Engineer: A histidine between two cysteines marks this site on the target, a redoxin domain-containing protein from Sphingobacterium. The binder is a nanobody.

Target: MLQKKSFLFAIILFFAVKLHAQVPDSIPPFHKFKDYEHGATFSRDSLNKDHKQVFILYDAGCGHCQELGYEFSKAIPELDSLVDYYFIAMQEKPLVEGYINMFAKDLKNYSNVKFLHDPEGEFILNFHPKNFPATYIYDRKTFKLLFQVDGESKVVKMLPFLKKQKQ

Starting binder: QVQLVESGGGMVQPGGSLRLSCAASGFTFRDAYMSWVRRAPGKGPEWVSVIFANSDTASYADSVEGRFTISRDNAKNTLYLQMNSLKPEDTALYYCARLGSSPIGDLRPYWGQGTQVTVSS

Predicted starting complex, target first:
């Protein structure tokens, strides 16, 4: 009797927590991302505070993710260079290399773009994405959230945050 | 139910051509990201080409770009792969795939049984 009521309460609480989990207003901690190319650890302390920070959680087999990578690959020559882009995946290197080769190969030519491995799912746990792909834009210096969207395959809604501001 | 049926495979000499077809049913074809994936003997799956949802925009693996053309006929719910200048390295089982979509955890592609392409002299 008591265990049955506790179980129902836990189920309701679990759903309520899921429904009220919010996008973090500031870049949350992460410690265990690794660069796909060399395996170097990348953490929140690695971020350049003088640049805007863009995090893109994707899956190599997701069509919306493939289109978003293609869209960024076409847009990046005209985007502000004072923005850092982090493409985050939980998948193993061969799948990510296939994704880059097919959809996003020009992005590898940009030093402000990094492809990072998140083998332990820190991104999902700390950033609370709802769908693939998930895009987060944080301001320089303060690291406050400027823009967030889930399931978006186009860059057009992001451009106001990513293009050079006119003086 | 989602069904994908590949056809058009066969044996061909190096330099030859084949056209693969994929008959699709059980979903709104024009709204789908569609792909060709191949699996060569002793290798894992390799993306060959993707055509985007509601679009003629396509991407290709480096190994096939300039030789292969993906296309779709939304009126016939059919995906195509025109393969020209075939090489022995193109020998594989070719799958038509409907790529997964959101939400997280429901990203597995649907694919058919595949059609065999064999390129040998």
């Amino acid at each position: 009797m008591l265990q049955k009521k506790s179980f129902l309460f836990a189920i309701i609480l679990f759903f309520a927590v899921k429904l009220h989990a919010q996008v973090p207003d500031s870049i949350p901690p992460f410690h265990k991302f690794k660069d796909y190319e060399h395996g170097a650890t990348f953490s929140r302390d690695s971020l350049n505070k003088d640049h805007k920070q863009v995090f893109i959680l994707y899956d190599a087999g997701c069509g919306h993710c493939q289109e978003l990578g293609y869209e960024f690959s076409k847009a990046i020559p005209e985007l502000d260079s004072l923005v850092d882009y982090y493409f985050i995946a939980m998948q193993e290197k061969p799948l990510v290399e296939g994704y880059i080769n097919m959809f996003a190969k020009d992005l590898k030519n940009y030093s402000n773009v990094k492809f990072l491995h998140d083998p332990e799912g820190e991104f999902i746990l700390n950033f609370h994405p709802k769908n693939f792909p998930a895009t987060y834009i944080y301001d320089r210096k303060t690291f406050k959230l400027l823009f967030q969207v889930d399931g978006e395959s186009k860059v057009v809604k992001m451009l106001p945050f990513l293009k050079k501001q006119k003086q | 139910q989602v069904q994908l049926v590949e056809s058009g495979g066969g044996m061909v000499q190096p330099g030859g051509s084949l056209r693969l077809s994929c008959a699709a049913s059980g979903f709104t074809f024009r709204d789908a990201y569609m792909s060709w994936v191949r699996r060569a003997p002793g290798k894992g799956p390799e993306w060959v080409s993707v055509i985007f949802a509601n679009s003629d925009t396509a991407s290709y693996a480096d190994s096939v770009e300039g030789r292969f053309t993906i296309s779709r006929d939304n009126a016939k719910n059919t995906l195509y792969l025109q393969m020209n200048s075939l090489k022995p390295e193109d020998t594989a089982l070719y799958y038509c795939a409907r790529l997964g979509s959101s939400p997280i955890g429901d990203l597995r592609p649907y694919w058919g049984q595949g059609t065999q392409v064999t390129v040998s002299s």

Analyst: Every structure here is a model, and every binding outcome is predicted rather than measured. Numbering is sequential along each chain, without an antibody scheme. Each trial is compared with the baseline, the best design so far.

Engineer: Is the Y33W, S102D variant a weaker or stronger partner for the target?

Analyst: Weaker, the prediction says. In CDR1, Y33 rests against target G63, H64 and E67 and hydrogen-bonds to E67. In CDR3, S102 bonds to the target's F132 backbone. The variant has no reliable pose, and neither substitution can be blamed alone.

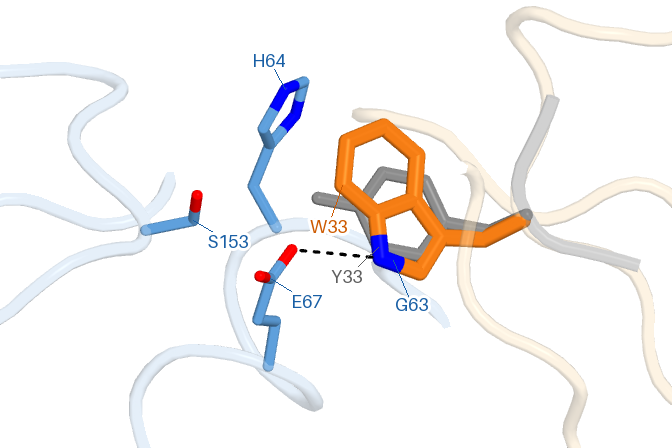
Y33W beside target G63, H64 and E67, with the old side chain gray, the new one orange and target residues blue. The close-ups each come from a single predicted structure, whose polar contacts are dashed; only those that persist from model to model count as bonds in the text.

Engineer: Does L107N impair binding?

Analyst: No, it improves predicted binding and enters the baseline. The CDR3 leucine touches target D59 and F132, while asparagine finds no lasting partner. Binder S102 also loses its bond, and binder I104 leaves target P129 and K130. These losses don't explain the gain.

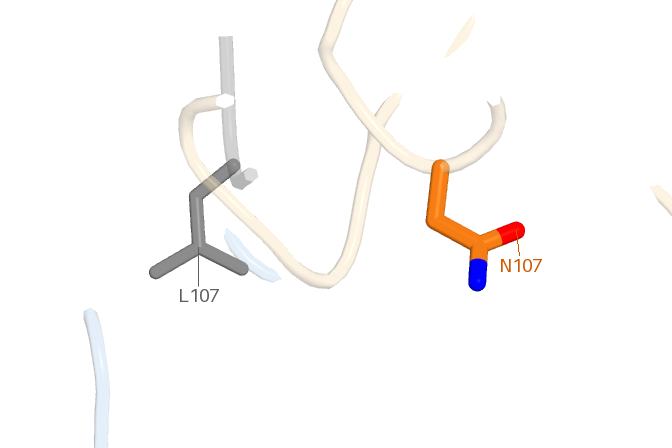
L107N, with the old binder laid onto the new pose.

Engineer: Which way does Y33W alone shift affinity?

Analyst: Sharply downward, by prediction. Tyrosine's contacts with target G63, H64 and E67 give way to an uncertain placement. Tryptophan is also aromatic, but its larger ring may fit this spot poorly.

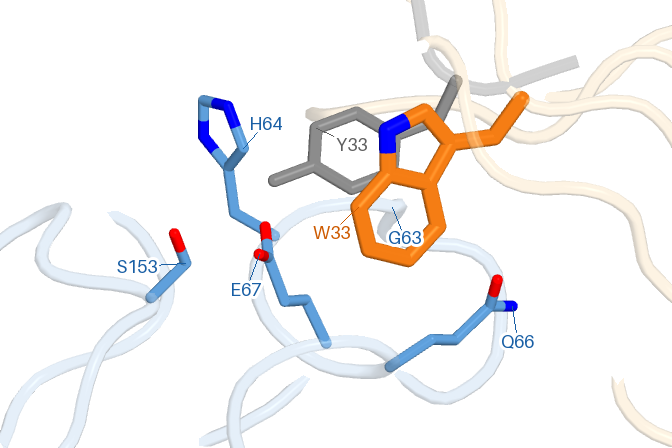
Y33W near target G63, H64, Q66 and E67.

Engineer: Does L99Q with G100S make a weaker or stronger partner?

Analyst: A much stronger one in the model, and both CDR3 substitutions carry forward. L99 leans on target G63, whereas the Q99 amide hydrogen-bonds to target Q66. G100 only grazes target G61, C62 and G63, whereas S100 forms a backbone-to-backbone bond with G63. Binder W47, S102 and P103 also gain contacts with target F103, N131 and D59, respectively. Polar pairing seems to suit this stretch, though the credit belongs to the pair.

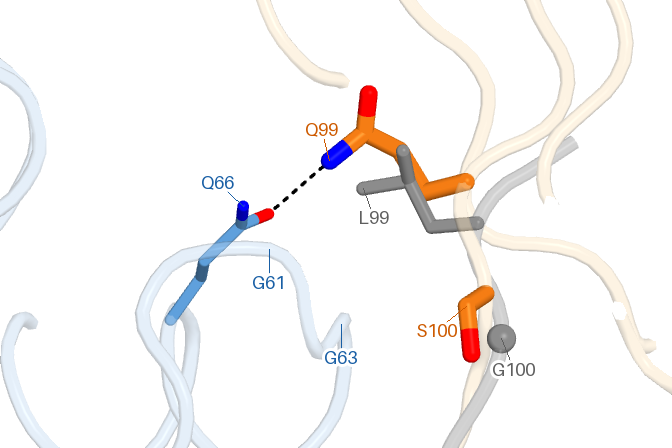
L99Q and G100S beside target G61, G63 and Q66.

Engineer: Does F52K impair binding?

Analyst: Yes, predicted binding suffers badly. This CDR2 ring lies against target E67 and Y70, and with lysine no dependable pose emerges. A flat surface probably serves better here than a flexible cation, despite the nearby glutamate.

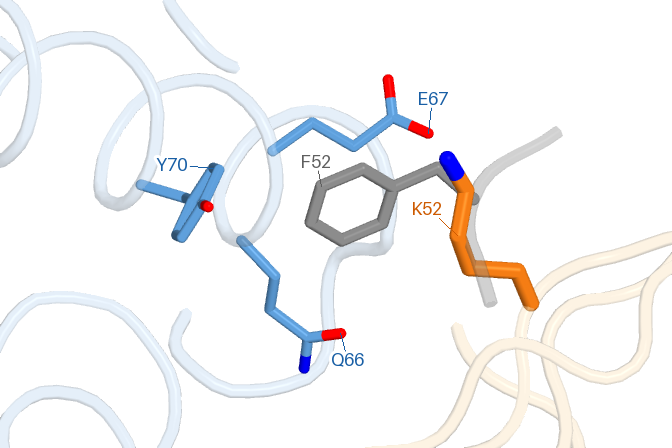
F52K beside target Q66, E67 and Y70.

Engineer: Where does Y33N with S100F send affinity?

Analyst: Far down, according to the prediction, and the binder's placement becomes unclear. Asparagine removes the ring lying on target G63, H64 and E67, and phenylalanine adds bulk where the binder's backbone meets G63. Either could be responsible.

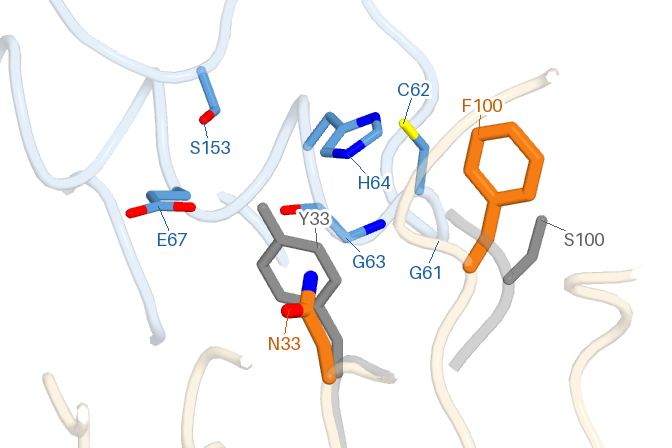
Y33N and S100F laid onto the earlier pose, near target G61, G63, H64 and E67.

Engineer: Is the F52H, P103Y variant weaker or stronger?

Analyst: Much weaker, as modelled, with no trustworthy pose. Histidine offers target E67 and Y70 a smaller, more polar ring. Tyrosine replaces a CDR3 proline that nestles against target D59, C62 and F132. Their effects can't be separated.

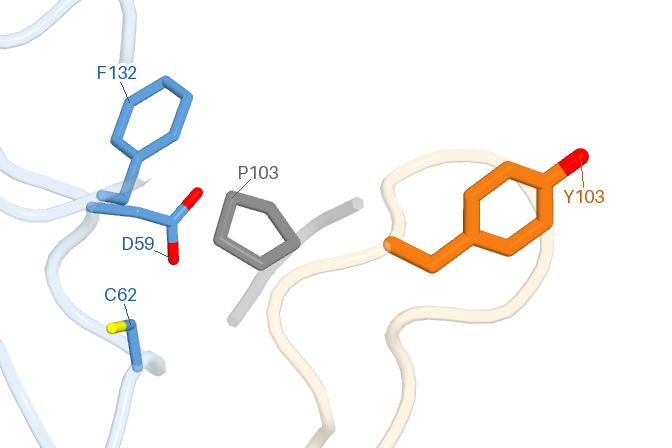
P103Y laid onto the earlier pose, near target D59, C62 and F132.

Engineer: Does F52R with Q99H hurt binding?

Analyst: Yes, a severe loss is expected. The variant gives up both the ring on target E67 and Y70 and the amide bonded to target Q66. Its pose is too uncertain to show any replacement contacts.

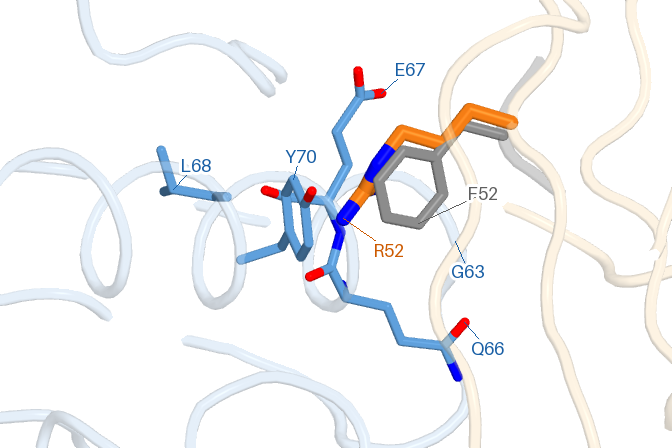
F52R laid onto the earlier pose, near target Q66, E67 and Y70.

Engineer: Predict how Y33E with T57V shifts affinity.

Analyst: Affinity likely drops steeply, and the modelled complex is unsettled. Glutamate may be repelled by target E67, the tyrosine's bonding partner. Valine also removes a hydroxyl where CDR2 touches target Y70, so charge is only one candidate.

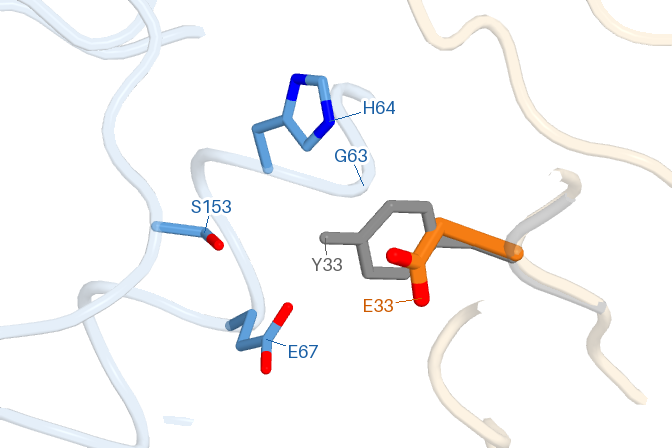
Y33E laid onto the earlier pose, near target G63, H64 and E67.

Engineer: Is Y33R with S101H a weaker or stronger partner?

Analyst: Far weaker by prediction, without a convincing pose. Arginine could complement target E67, but sacrifices the tyrosine ring. In CDR3, S101 has a backbone hydrogen bond with target H64, which the bulkier histidine might disturb.

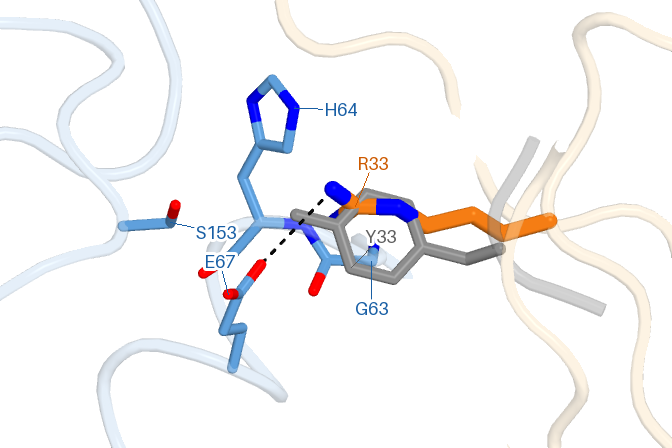
Y33R beside target G63, H64 and E67.

Engineer: Does Y33W with S100G impair binding?

Analyst: Yes, computed binding is greatly impaired. W33 still touches target G63 and H64 and bonds to E67, and it adds a bond to the G63 backbone, but it no longer packs against E67. Binder G100 keeps the backbone bond to target G63. With those bonds intact, poorer ring fit or a more flexible loop may be the cost.

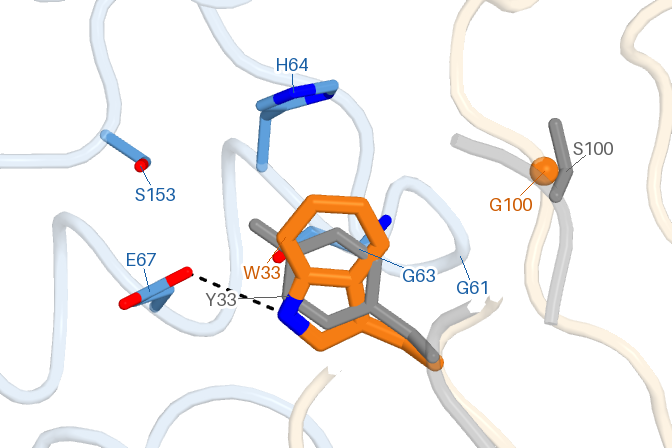
Y33W and S100G near target G61, G63, H64 and E67.

Engineer: In which direction do P103D and N107L move affinity?

Analyst: Upward, the model suggests, and both join the baseline. D103 trades proline's contacts with target D59, C62 and F132 for a light brush with N131, while the restored L107 covers target D59 and F132. Binder W47 reaches target A60, binder Q99 settles against target Q66, and binder S100 adds a backbone bond to target G61, though binder S102 loses its bond to target N131. Since removing this leucine helps in the earlier trial, its value may depend on the surrounding loop.

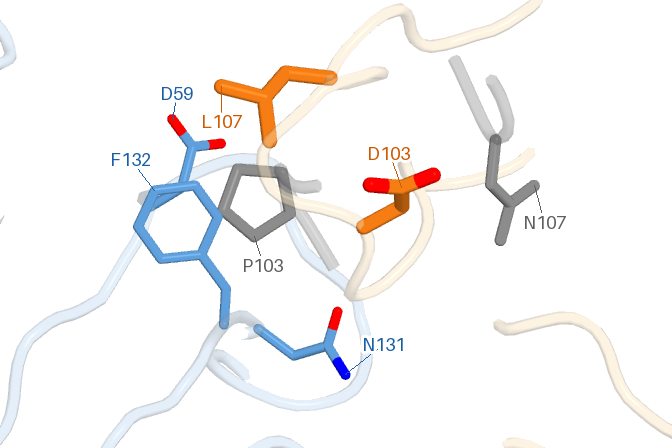
P103D and N107L near target D59, N131 and F132, with the old binder laid onto the new pose.

Engineer: Is the V50I variant weaker or stronger?

Analyst: Much weaker, it is predicted. This CDR2 position keeps its contact with target F103 and now reaches Q66 too. Binder S59 moves off target F103 toward Y70 and the M102 backbone. One extra carbon may be enough to disturb a snug fit.

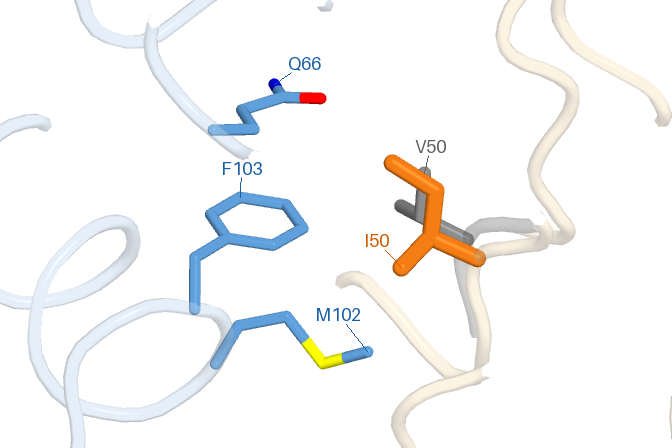
V50I beside target Q66, M102 and F103.

Engineer: Does Q99S weaken binding?

Analyst: Yes, by a large predicted margin. Serine still hydrogen-bonds to target Q66 but no longer packs against it, and binder W47 loses target L95. Glutamine's length apparently matters along with its polarity.

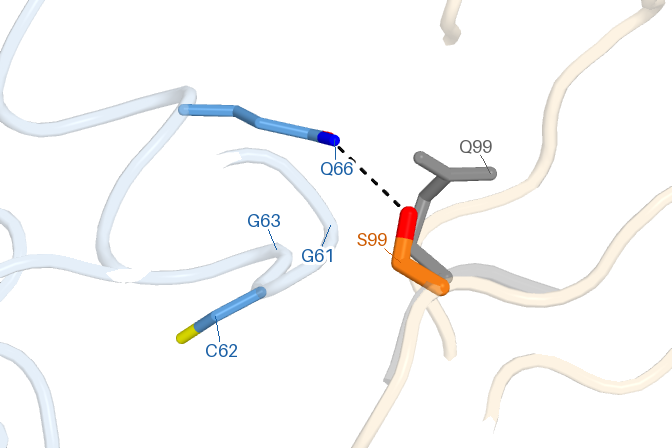
Q99S near target G61, C62, G63 and Q66.

Engineer: Which way does affinity go with Q99T and S102H?

Analyst: It is expected to fall a long way. T99 bonds to the target's G63 backbone instead of Q66. H102 keeps serine's contact with target H64 and backbone bond to F132, adding a bond to H64 and packing against N131 and F132. However, binder W47 loses target L95 and F103, and binder S100 loses its backbone bond to target G63. Those losses plausibly outweigh the local gains.

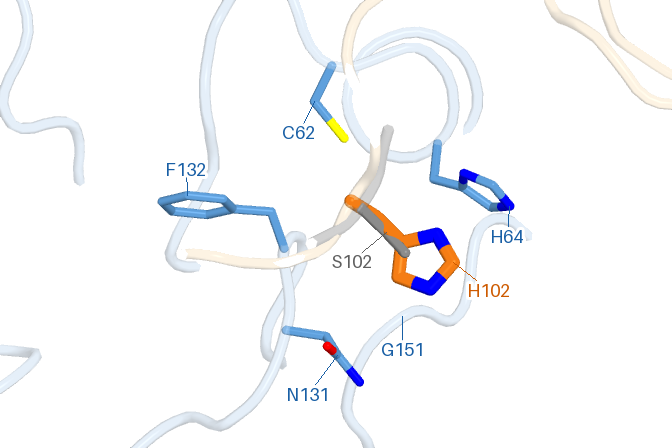
S102H beside target H64, N131 and F132.

Engineer: Does Y33S give a weaker or stronger partner?

Analyst: A far weaker one, in the model. Serine only skims target G63, abandoning H64 and E67, and binder W47 loses target L95. New contacts from binder F52 and S59 don't appear to compensate. This single substitution argues that the tyrosine itself matters.

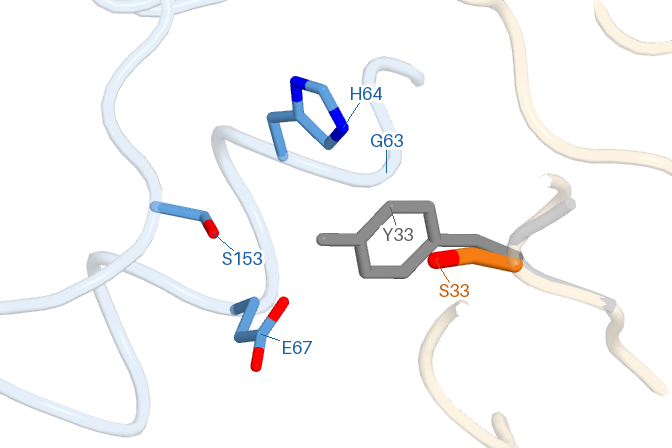
Y33S near target G63, H64 and E67.

Engineer: Is binding impaired by Y33V with S102R?

Analyst: Yes, heavily, by prediction, and no clear pose remains. Valine lacks the ring and hydroxyl that serve target E67, while arginine may crowd serine's place beside target H64 and F132.

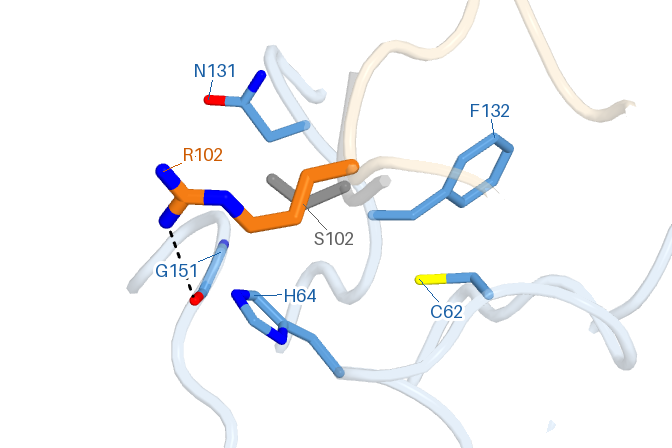
S102R near target H64, N131 and F132.

Engineer: What shift in affinity follows Y33H with S100G?

Analyst: A large predicted drop. H33 touches target G63 and H64 and bonds to H64, but loses E67. G100 keeps the backbone-to-backbone bonds, yet lacks the hydroxyl that bonds to the target's G61 and C62 backbone. Binder W47 also loses target A60 and L95, and binder F52 and S59 shift their contacts. Both missing hydroxyls may contribute.

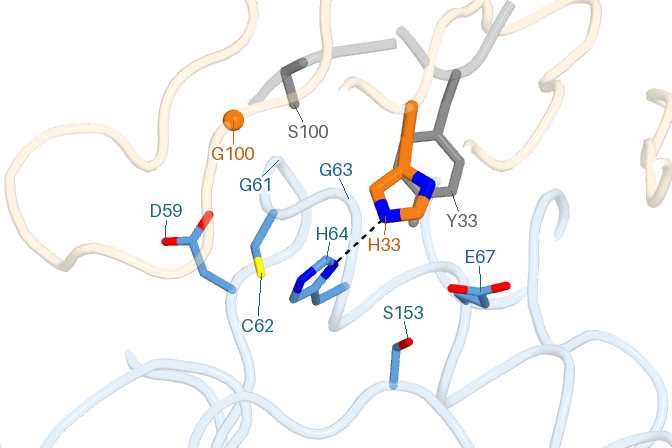
Y33H and S100G near target G61, C62, H64 and E67.

Engineer: Which design comes out best overall?

Analyst: The one carrying L99Q, G100S and P103D, with position 107 back to leucine. It is predicted to bind far better than the start, with a confidently modelled interface.

Final binder: QVQLVESGGGMVQPGGSLRLSCAASGFTFRDAYMSWVRRAPGKGPEWVSVIFANSDTASYADSVEGRFTISRDNAKNTLYLQMNSLKPEDTALYYCARQSSSDIGDLRPYWGQGTQVTVSS

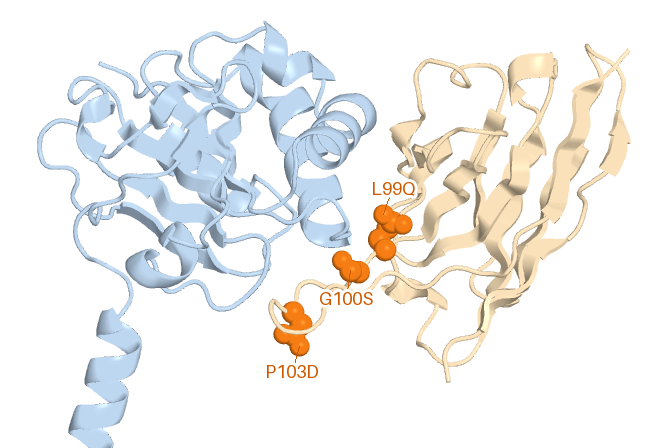
The whole final complex, with the target pale blue, the binder pale orange and side chains that differ from the start as orange spheres.

Engineer: What does this target want from a binder?

Analyst: The predictions favor tyrosine at binder position 33, covering target G63 and H64 and bonding to E67. They favor phenylalanine at 52 against target E67, Y70 and F103, and a compact valine at 50. In CDR3 they favor glutamine at 99 to reach target Q66, alongside serine at 100 to bond with the target backbone from G61 to G63.

Binder I104 and L107 supply hydrophobic contact around target F132, though leucine's benefit seems to depend on context. In the framework, W47 spans a patch including target L95, M102 and F103, and binder D62 forms a salt bridge with target K105, but neither is varied.

The predictions argue against replacing binder Y33, even with another aromatic, putting a positive charge at 52, enlarging 50 or shortening 99. Keeping a hydrogen bond or adding a contact does not appear to be enough when the surrounding packing is lost.